# Reading an interface: a minibinder for magnesium chelatase ChlI

Target sequence: MPAKIFSAAINGLWARPVEVEVDLSPGLHSFNIVGLPDKAVEESKERVSAAIKNSGATPPGRKNKRLTVNLAPADLKKQGPAYDLPIALGYLLASGQTNFDANGKIFVGELALDGSLRPVKGVIAIGLMAKENGFKTVIVPKINTADGSHRRGELKPTFTAP

Starting binder sequence: MDDELFEQARELLRNAFGIEIVDEHDDYLVLDVGDMPDIDDIEERLSRNAGLLLTLAKAKSDDPDAVRAILSIVIDYLEEVRSR

Here is the predicted structure of the unmutated complex.
Amino acid sequence: MPAKIFSAAINGLWARPVEVEVDLSPGLHSFNIVGLPDKAVEESKERVSAAIKNSGATPPGRKNKRLTVNLAPADLKKQGPAYDLPIALGYLLASGQTNFDANGKIFVGELALDGSLRPVKGVIAIGLMAKENGFKTVIVPKINTADGSHRRGELKPTFTAP
Amino acid sequence: MDDELFEQARELLRNAFGIEIVDEHDDYLVLDVGDMPDIDDIEERLSRNAGLLLTLAKAKSDDPDAVRAILSIVIDYLEEVRSR
């Protein structure tokens, strides 16, 4: 079953919802992103794969599976690296590696190669849009450089079911 | 001391933006946005919380990740307002 994670497209002080659909089906391995991704969104394939592996989960490409990511609506241009998190979570859900309730939540975040989350811009715009569209919560990255140490991200345990 | 600064940051988010931090994890915050005011009201609310904003503006690289994240959210908002 395709996994669905909501994210956002940001323009200044306004935003639009983006539905991130992740389907994992049998077949020759591939990782495809559709729905008007820009170059930075296409590069999410590499960041997400590395982040998942380095978080201790099974990355795409370990089995004969066709991974398709759709960023809806199709006529909205998606820009930047903040879709890394919803793509990664959608894959973990679709592959059965995690289980949580994504309803009513907006997810944004760039993933570092070690699986840690990097900060995003436009949180206020996302919040205003989320309220207007009936979402209850927004998940936002913290800044992970306060003590100068590098921490390995914990994607899989962080979003496990209660 | 760090708990005090974090509580001041939470108070700023609540008072100016109507945002409540409902959970905190190692890498992220969970924000309840249901009580956010209209965008036209945010600037006035921020002006009424200038003391809290000044406190957060002094945040350093060794302050808690959550405090720095909240400051980043507020600064990003101000940058967008300024660019209009």
């Amino acid at each position: 079953m395709p996994a669905k994670i909501f994210s956002a497209a940001i323009n200044g002080l306004w935003a639009r919802p983006v539905e991130v659909e992740v389907d994992l089906s049998p077949g020759l391995h591939s990782f495809n992103i559709v729905g008007l991704p820009d170059k930075a969104v296409e590069e999410s394939k590499e960041r997400v794969s590395a982040a998942i592996k380095n978080s201790g989960a099974t990355p795409p490409g370990r089995k004969n599976k066709r991974l398709t990511v759709n960023l809806a609506p199709a006529d909205l241009k998606k820009q930047g690296p903040a879709y890394d998190l919803p793509i990664a979570l959608g894959y973990l859900l679709a592959s059965g590696q995690t289980n949580f309730d994504a309803n009513g939540k907006i997810f944004v975040g760039e993933l570092a190669l070690d699986g840690s989350l990097r900060p995003v811009k436009g949180v206020i715009a996302i919040g205003l849009m989320a309220k207007e569209n009936g979402f209850k919560t927004v998940i936002v990255p913290k800044i992970n450089t306060a003590d100068g140490s590098h921490r390995r991200g914990e994607l899989k345990p962080t979003f496990t079911a209660p | 001391m760090d708990d005090e600064l974090f509580e001041q940051a939470r108070e700023l988010l609540r008072n100016a933006f109507g945002i409540e931090i409902v959970d905190e994890h190692d890498d992220y915050l969970v924000l309840d946005v249901g009580d956010m005011p209209d965008i036209d009201d945010i600037e006035e609310r921020l002006s009424r919380n200038a003391g809290l904003l000044l406190t957060l503006a002094k945040a350093k690289s060794d302050d808690p990740d959550a405090v720095r994240a909240i400051l980043s959210i507020v600064i990003d908002y101000l940058e967008e307002v300024r660019s209009r």

The target was the ChlI subunit of magnesium chelatase from candidate-phyla bacteria, possibly a single domain of it, and the binder was an 84-residue miniprotein. Every structure and binding outcome here is a computed prediction, with no affinity measurement behind it.

At the center of the starting site, the binder's second strand and its flanking loops ran along target residues Lys136 to Lys142, pairing backbone to backbone. On one side, binder Tyr28 lay against target Leu117, Ile139 and Phe159. The binder's helices covered a nonpolar patch formed by target Val123, Ile124, Leu128 and Leu13, and its third helix also reached the target loop from Lys142 to Thr145.

Each mutant was made from, and compared with, the best design so far, called the incumbent.

## 1. I73F

I73F was predicted to be neutral. In the binder's third helix, Ile73 rested against target Val123 and Ile124. Phenylalanine kept both partners and extended to target Val140, while small contacts came and went elsewhere. The patch apparently had room for a larger nonpolar group without rewarding it, and isoleucine stayed.

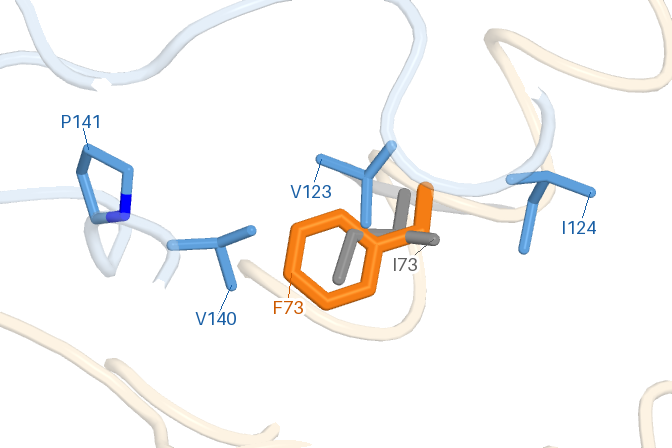
I73F beside target Val123, Ile124 and Val140, with the old side chain gray, the new one orange and target residues blue. Throughout, dashed lines are the polar contacts of just the one model drawn; the text goes by what most predictions agree on, which may be fewer bonds.

## 2. L29K

L29K ranked far worse and was discarded. Binder Leu29, in the second strand, hydrogen-bonded backbone to backbone with target Val140 and leaned on Val140 and Lys142. With lysine, no reliable bound arrangement emerged. A positive charge beside a valine and another lysine was probably a poor fit, although damage to the binder's own fold could also explain the result.

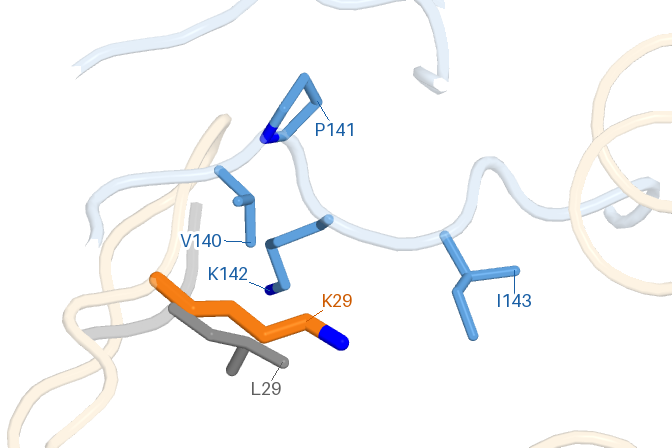
L29K with the target segment from Val140 to Ile143.

## 3. R68A

R68A was predicted to diminish binding. From the binder's third helix, Arg68 lay against target Ile143 and hydrogen-bonded to target Thr145. Alanine still touched Ile143 but could not make the bond, and binder Leu29 also lost its side-chain contact with target Val140. The long arginine plausibly covered this loop better than a methyl group could, and it was retained.

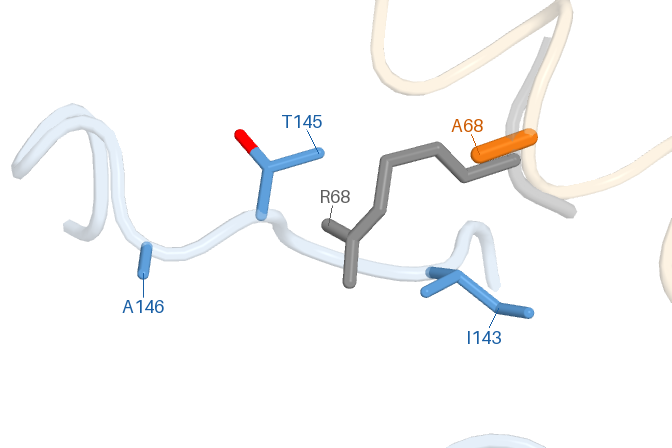
R68A near target Ile143, Thr145 and Ala146.

## 4. D32E

D32E left predicted binding essentially unchanged and was not kept. Both acids, in the binder's second strand, only grazed target Lys136 and Thr137. Notably, the hydrogen bond from binder Arg68 to target Thr145 and the Leu29 side-chain contact with target Val140 vanished here without penalty, so those losses alone hardly explained the R68A result.

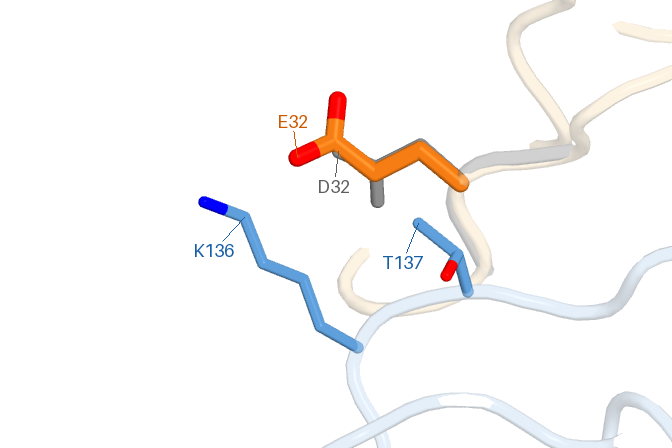
D32E beside target Lys136 and Thr137.

## 5. Y28L

Y28L was predicted to be deleterious, so tyrosine remained. In the binder's second strand, Tyr28 contacted target Leu117, Ile139, Thr158 and Phe159 and hydrogen-bonded to the Thr158 backbone. Leucine kept the nonpolar partners but lost Thr158, and binder Arg68 slipped off target Ile143. Because the Thr158 bond had also disappeared in neutral mutants, losing the ring's broad surface was the likelier cause.

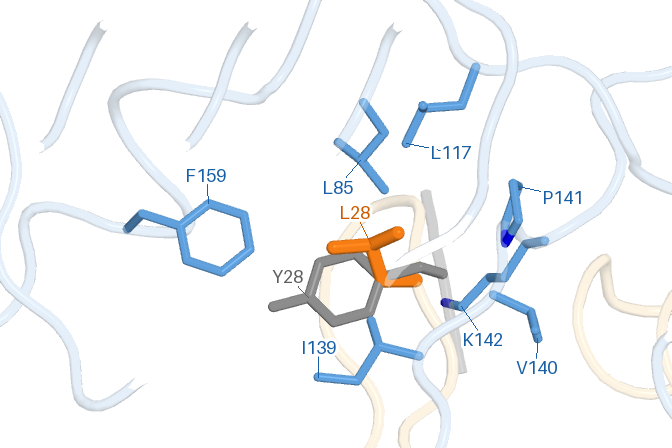
Y28L among target residues including Leu117, Ile139 and Phe159.

## 6. E80F

E80F ranked level with the incumbent and was set aside. Late in the binder's third helix, glutamate and phenylalanine both lay against target Gly12 and Leu13. An aromatic ring might seem the better partner for leucine, but the carbon stem of glutamate may already have supplied what this spot could use.

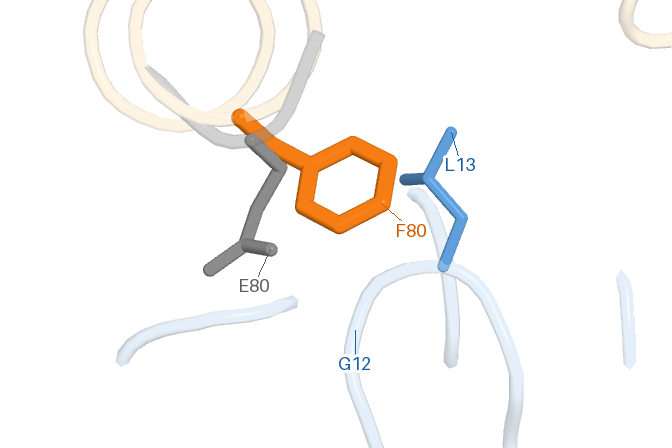
E80F next to target Gly12 and Leu13.

## 7. D65S

D65S was predicted to boost binding and became the incumbent. At the start of the binder's third helix, Asp65 touched target Lys142 and Ile143. Serine kept these contacts and added a backbone-to-backbone hydrogen bond with Ile143. Binder Arg68 switched its hydrogen bond from target Thr145 to the Ile143 backbone, and binder Glu24 settled against target Lys142, although Tyr28 and Leu29 each gave up a contact. A small, uncharged side chain probably let the helix approach the loop's backbone more closely.

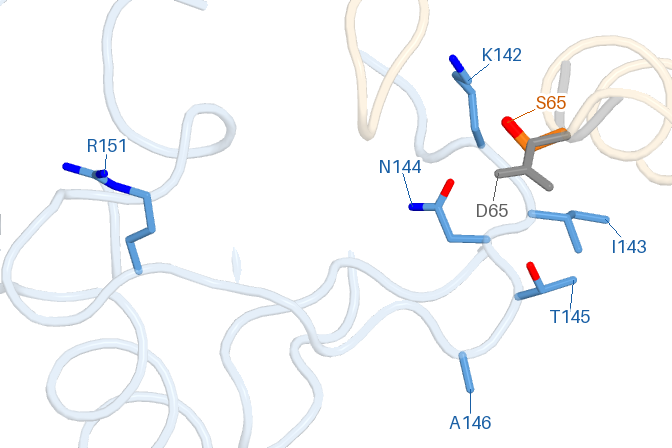
D65S at the target loop containing Lys142, Ile143 and Thr145.

## 8. I39L

I39L had no appreciable effect on predicted binding, and isoleucine was kept. In the binder's second helix, either isomer nestled against target Leu13 and Leu128. These leucines seemed indifferent to where their nonpolar partner branched.

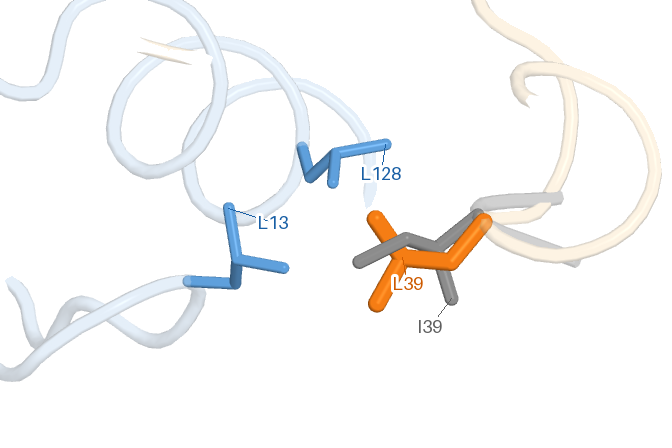
I39L with target Leu13 and Leu128.

## 9. Q8E+L29V+M36G

Q8E+L29V+M36G was predicted to be strongly deleterious and was dropped. The mutant could not be placed on the target with confidence. Binder Gln8, in the first helix, had made no stable target contact, whereas Leu29 belonged to the paired strand. Met36, in a binder loop, had covered target Gly127 and Leu128, with its backbone bonded to target Lys131. Valine shortened a central side chain and glycine removed a nonpolar one entirely. Either could have hurt, but no single substitution could be blamed.

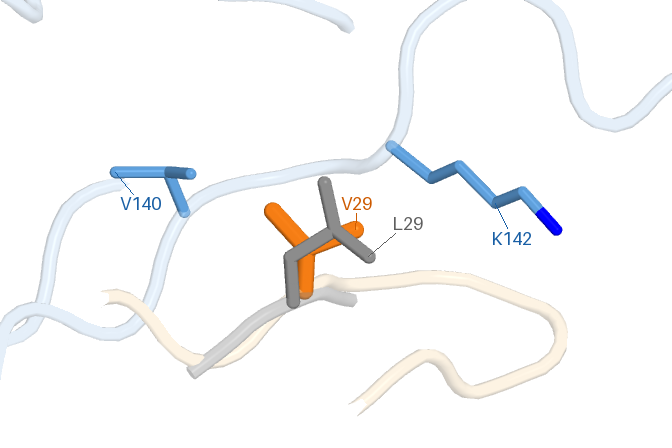
The L29V substitution beside target Val140 and Lys142.

## 10. Y28R

Y28R ranked worse, and tyrosine again stayed. In the incumbent, binder Tyr28 lay against target Leu117, Ile139 and Pro162. Arginine kept Ile139 and touched Phe159 but lost Leu117 and Pro162, while binder Glu24 packed less closely against target Lys142. Since neither a compact hydrophobe nor a long cation had matched tyrosine, this mostly nonpolar surface appeared to prefer a broad ring.

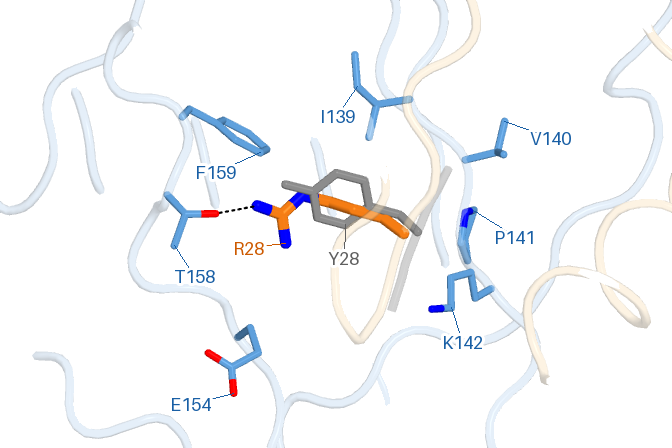
Y28R near target Ile139, Thr158 and Phe159.

## 11. V33Q

V33Q was predicted to diminish binding and was not adopted. Just past the binder's second strand, Val33 fitted against target Gly127 and Val138 and made a backbone hydrogen bond with target Lys136. Glutamine kept Gly127, reached target Ala130 and Lys131, and bonded to the target's Phe135 backbone, but gave up Val138 and Lys136. The new contacts apparently could not replace a snug nonpolar fit and the end of the strand pairing.

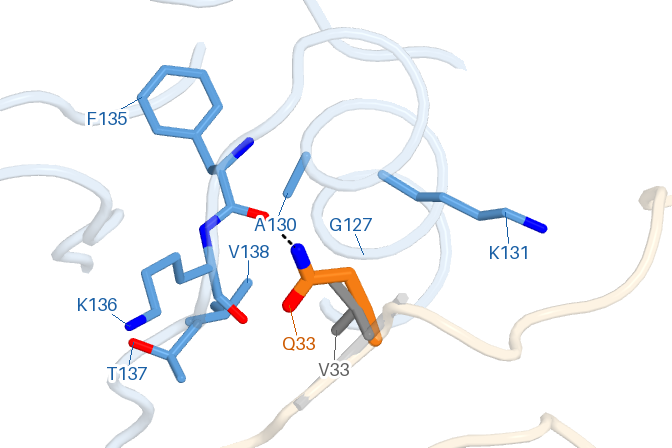
V33Q amid target Gly127, Ala130, Lys131, Phe135, Lys136 and Val138.

## 12. D27Q

D27Q was predicted to be neutral, leaving the incumbent in place. In the loop before the binder's second strand, Asp27 touched target Leu117, paired with the target's Lys142 backbone and hydrogen-bonded to target Thr158. Glutamine traded Thr158 for contact with target Ser116 and a bond to the Leu117 backbone, while binder Asp26 lost its bond to Lys142. Position 27 kept its own backbone pairing, and the exchanges seemed to cancel.

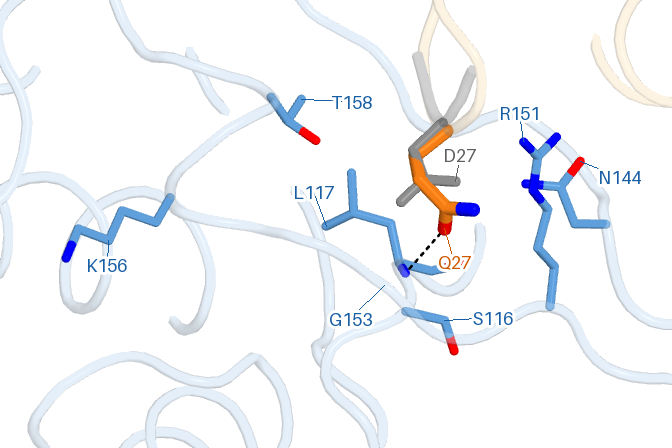
D27Q near target Ser116, Leu117 and Thr158.

## 13. D26L+L29N+R68L

D26L+L29N+R68L ranked far worse, yielded no trustworthy complex and was rejected. In the incumbent, the backbone of binder Asp26 bonded to target Lys142, Leu29 paired with target Val140, and Arg68 both touched and hydrogen-bonded to target Ile143. The mutant made two charged positions nonpolar and put a polar amide in the central strand. Every mutant replacing Leu29 had fared very poorly, making L29N a suspect, but only lysine had been tested there alone.

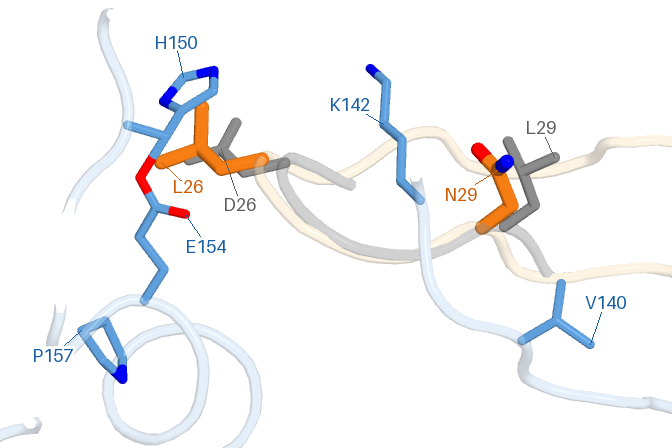
The L29N and D26L substitutions with target residues including Val140, Lys142 and Pro157.

## 14. D35Q

For D35Q the prediction was neutral, and aspartate stayed. This binder loop position only brushed target Lys131 with either residue, so removing the charge probably sacrificed no meaningful salt bridge. The binder's terminal Arg84 also lost contact with target Leu13 at no evident cost.

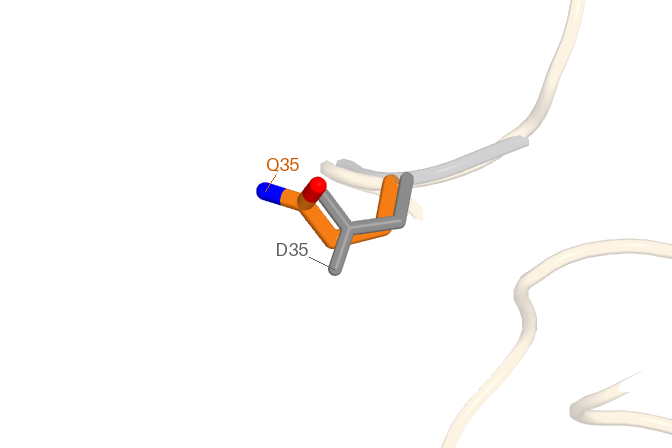
D35Q, with no target residue close enough to be drawn.

## 15. F17A

F17A was predicted to be deleterious and was not carried forward. From the binder's first helix, Phe17 pressed against target Ile124, which alanine scarcely reached. New contacts elsewhere, including binder Ile42 with target Leu128 and binder Val81 with target Leu13, did not compensate. Removing the ring likely left a gap over the nonpolar patch and may have loosened the binder's core.

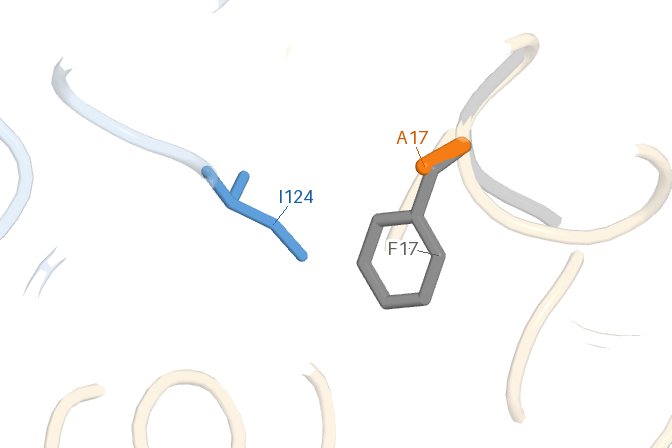
F17A opposite target Ile124.

## 16. P64D+A69T+R84Q

P64D+A69T+R84Q was predicted to be beneficial and became the incumbent. Pro64, in the loop before the binder's third helix, had no lasting target contact, whereas aspartate formed a salt bridge with target Arg152. Within that helix, Thr69 kept alanine's contact with target Lys142 and added a hydrogen bond to the target's Ile143 backbone. Binder Ser65 also gained a bond to that backbone, while Arg68 lost its own. At the binder's end, Gln84 touched target Leu13 as arginine had, and Val81 joined it. The new polar pairings offered a plausible explanation, but no substitution was tested alone.

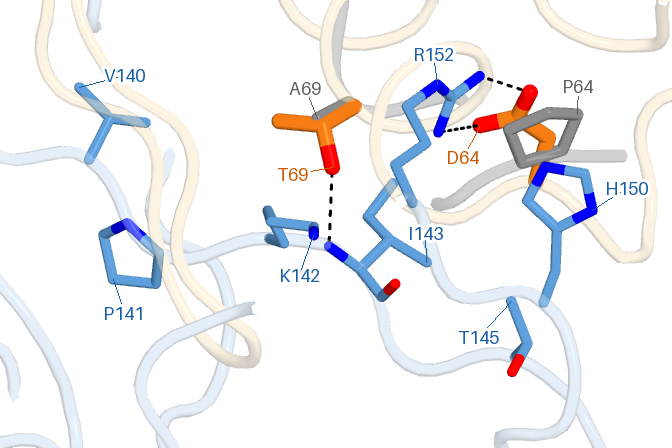
The A69T and P64D substitutions near target Lys142, Ile143 and Arg152.

## What the target wants from a binder

The best design overall carried P64D+D65S+A69T+R84Q. It ranked far better than the starting binder, and its interface was predicted with confidence.

Final binder sequence: MDDELFEQARELLRNAFGIEIVDEHDDYLVLDVGDMPDIDDIEERLSRNAGLLLTLAKAKSDDDSAVRTILSIVIDYLEEVRSQ

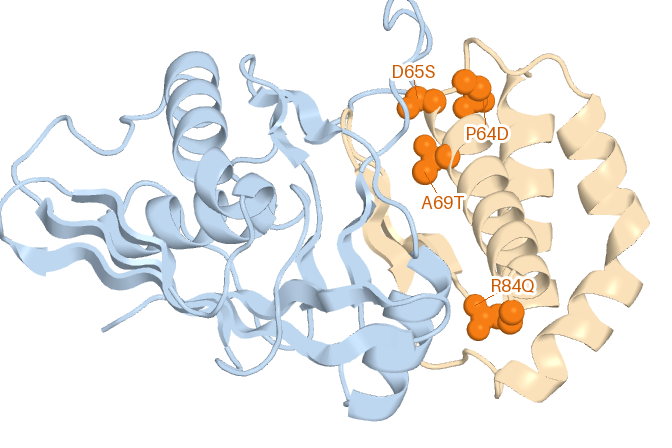
The whole final complex, with the target pale blue, the binder pale orange and side chains that differ from the start as orange spheres.

The predictions favored an intact backbone pairing from binder positions 27 to 33 along target Lys142 to Lys136. Along this stretch they preferred tyrosine's ring at 28, leucine at 29 and a compact nonpolar valine at 33. Over the target's nonpolar patch, they favored a large side chain at binder position 17. Positions 39 and 73 accepted other hydrophobes without gain, and the substitutions tried at 27, 32, 35 and 80 mattered little.

The predicted gains came with changes around target Lys142, Ile143 and Arg152. Serine at binder position 65 was favored on its own, while aspartate at 64 and threonine at 69 were supported only as a group with glutamine at 84. Arginine was preferred to alanine at 68.

The predictions argued against positive charge at binder positions 28 and 29, a long polar side chain at 33, and trimming the side chains at 17, 28 or 68. Overall, they favored preserving the strand and its nonpolar packing while adding short polar groups that could reach the target loop's backbone or a nearby charge.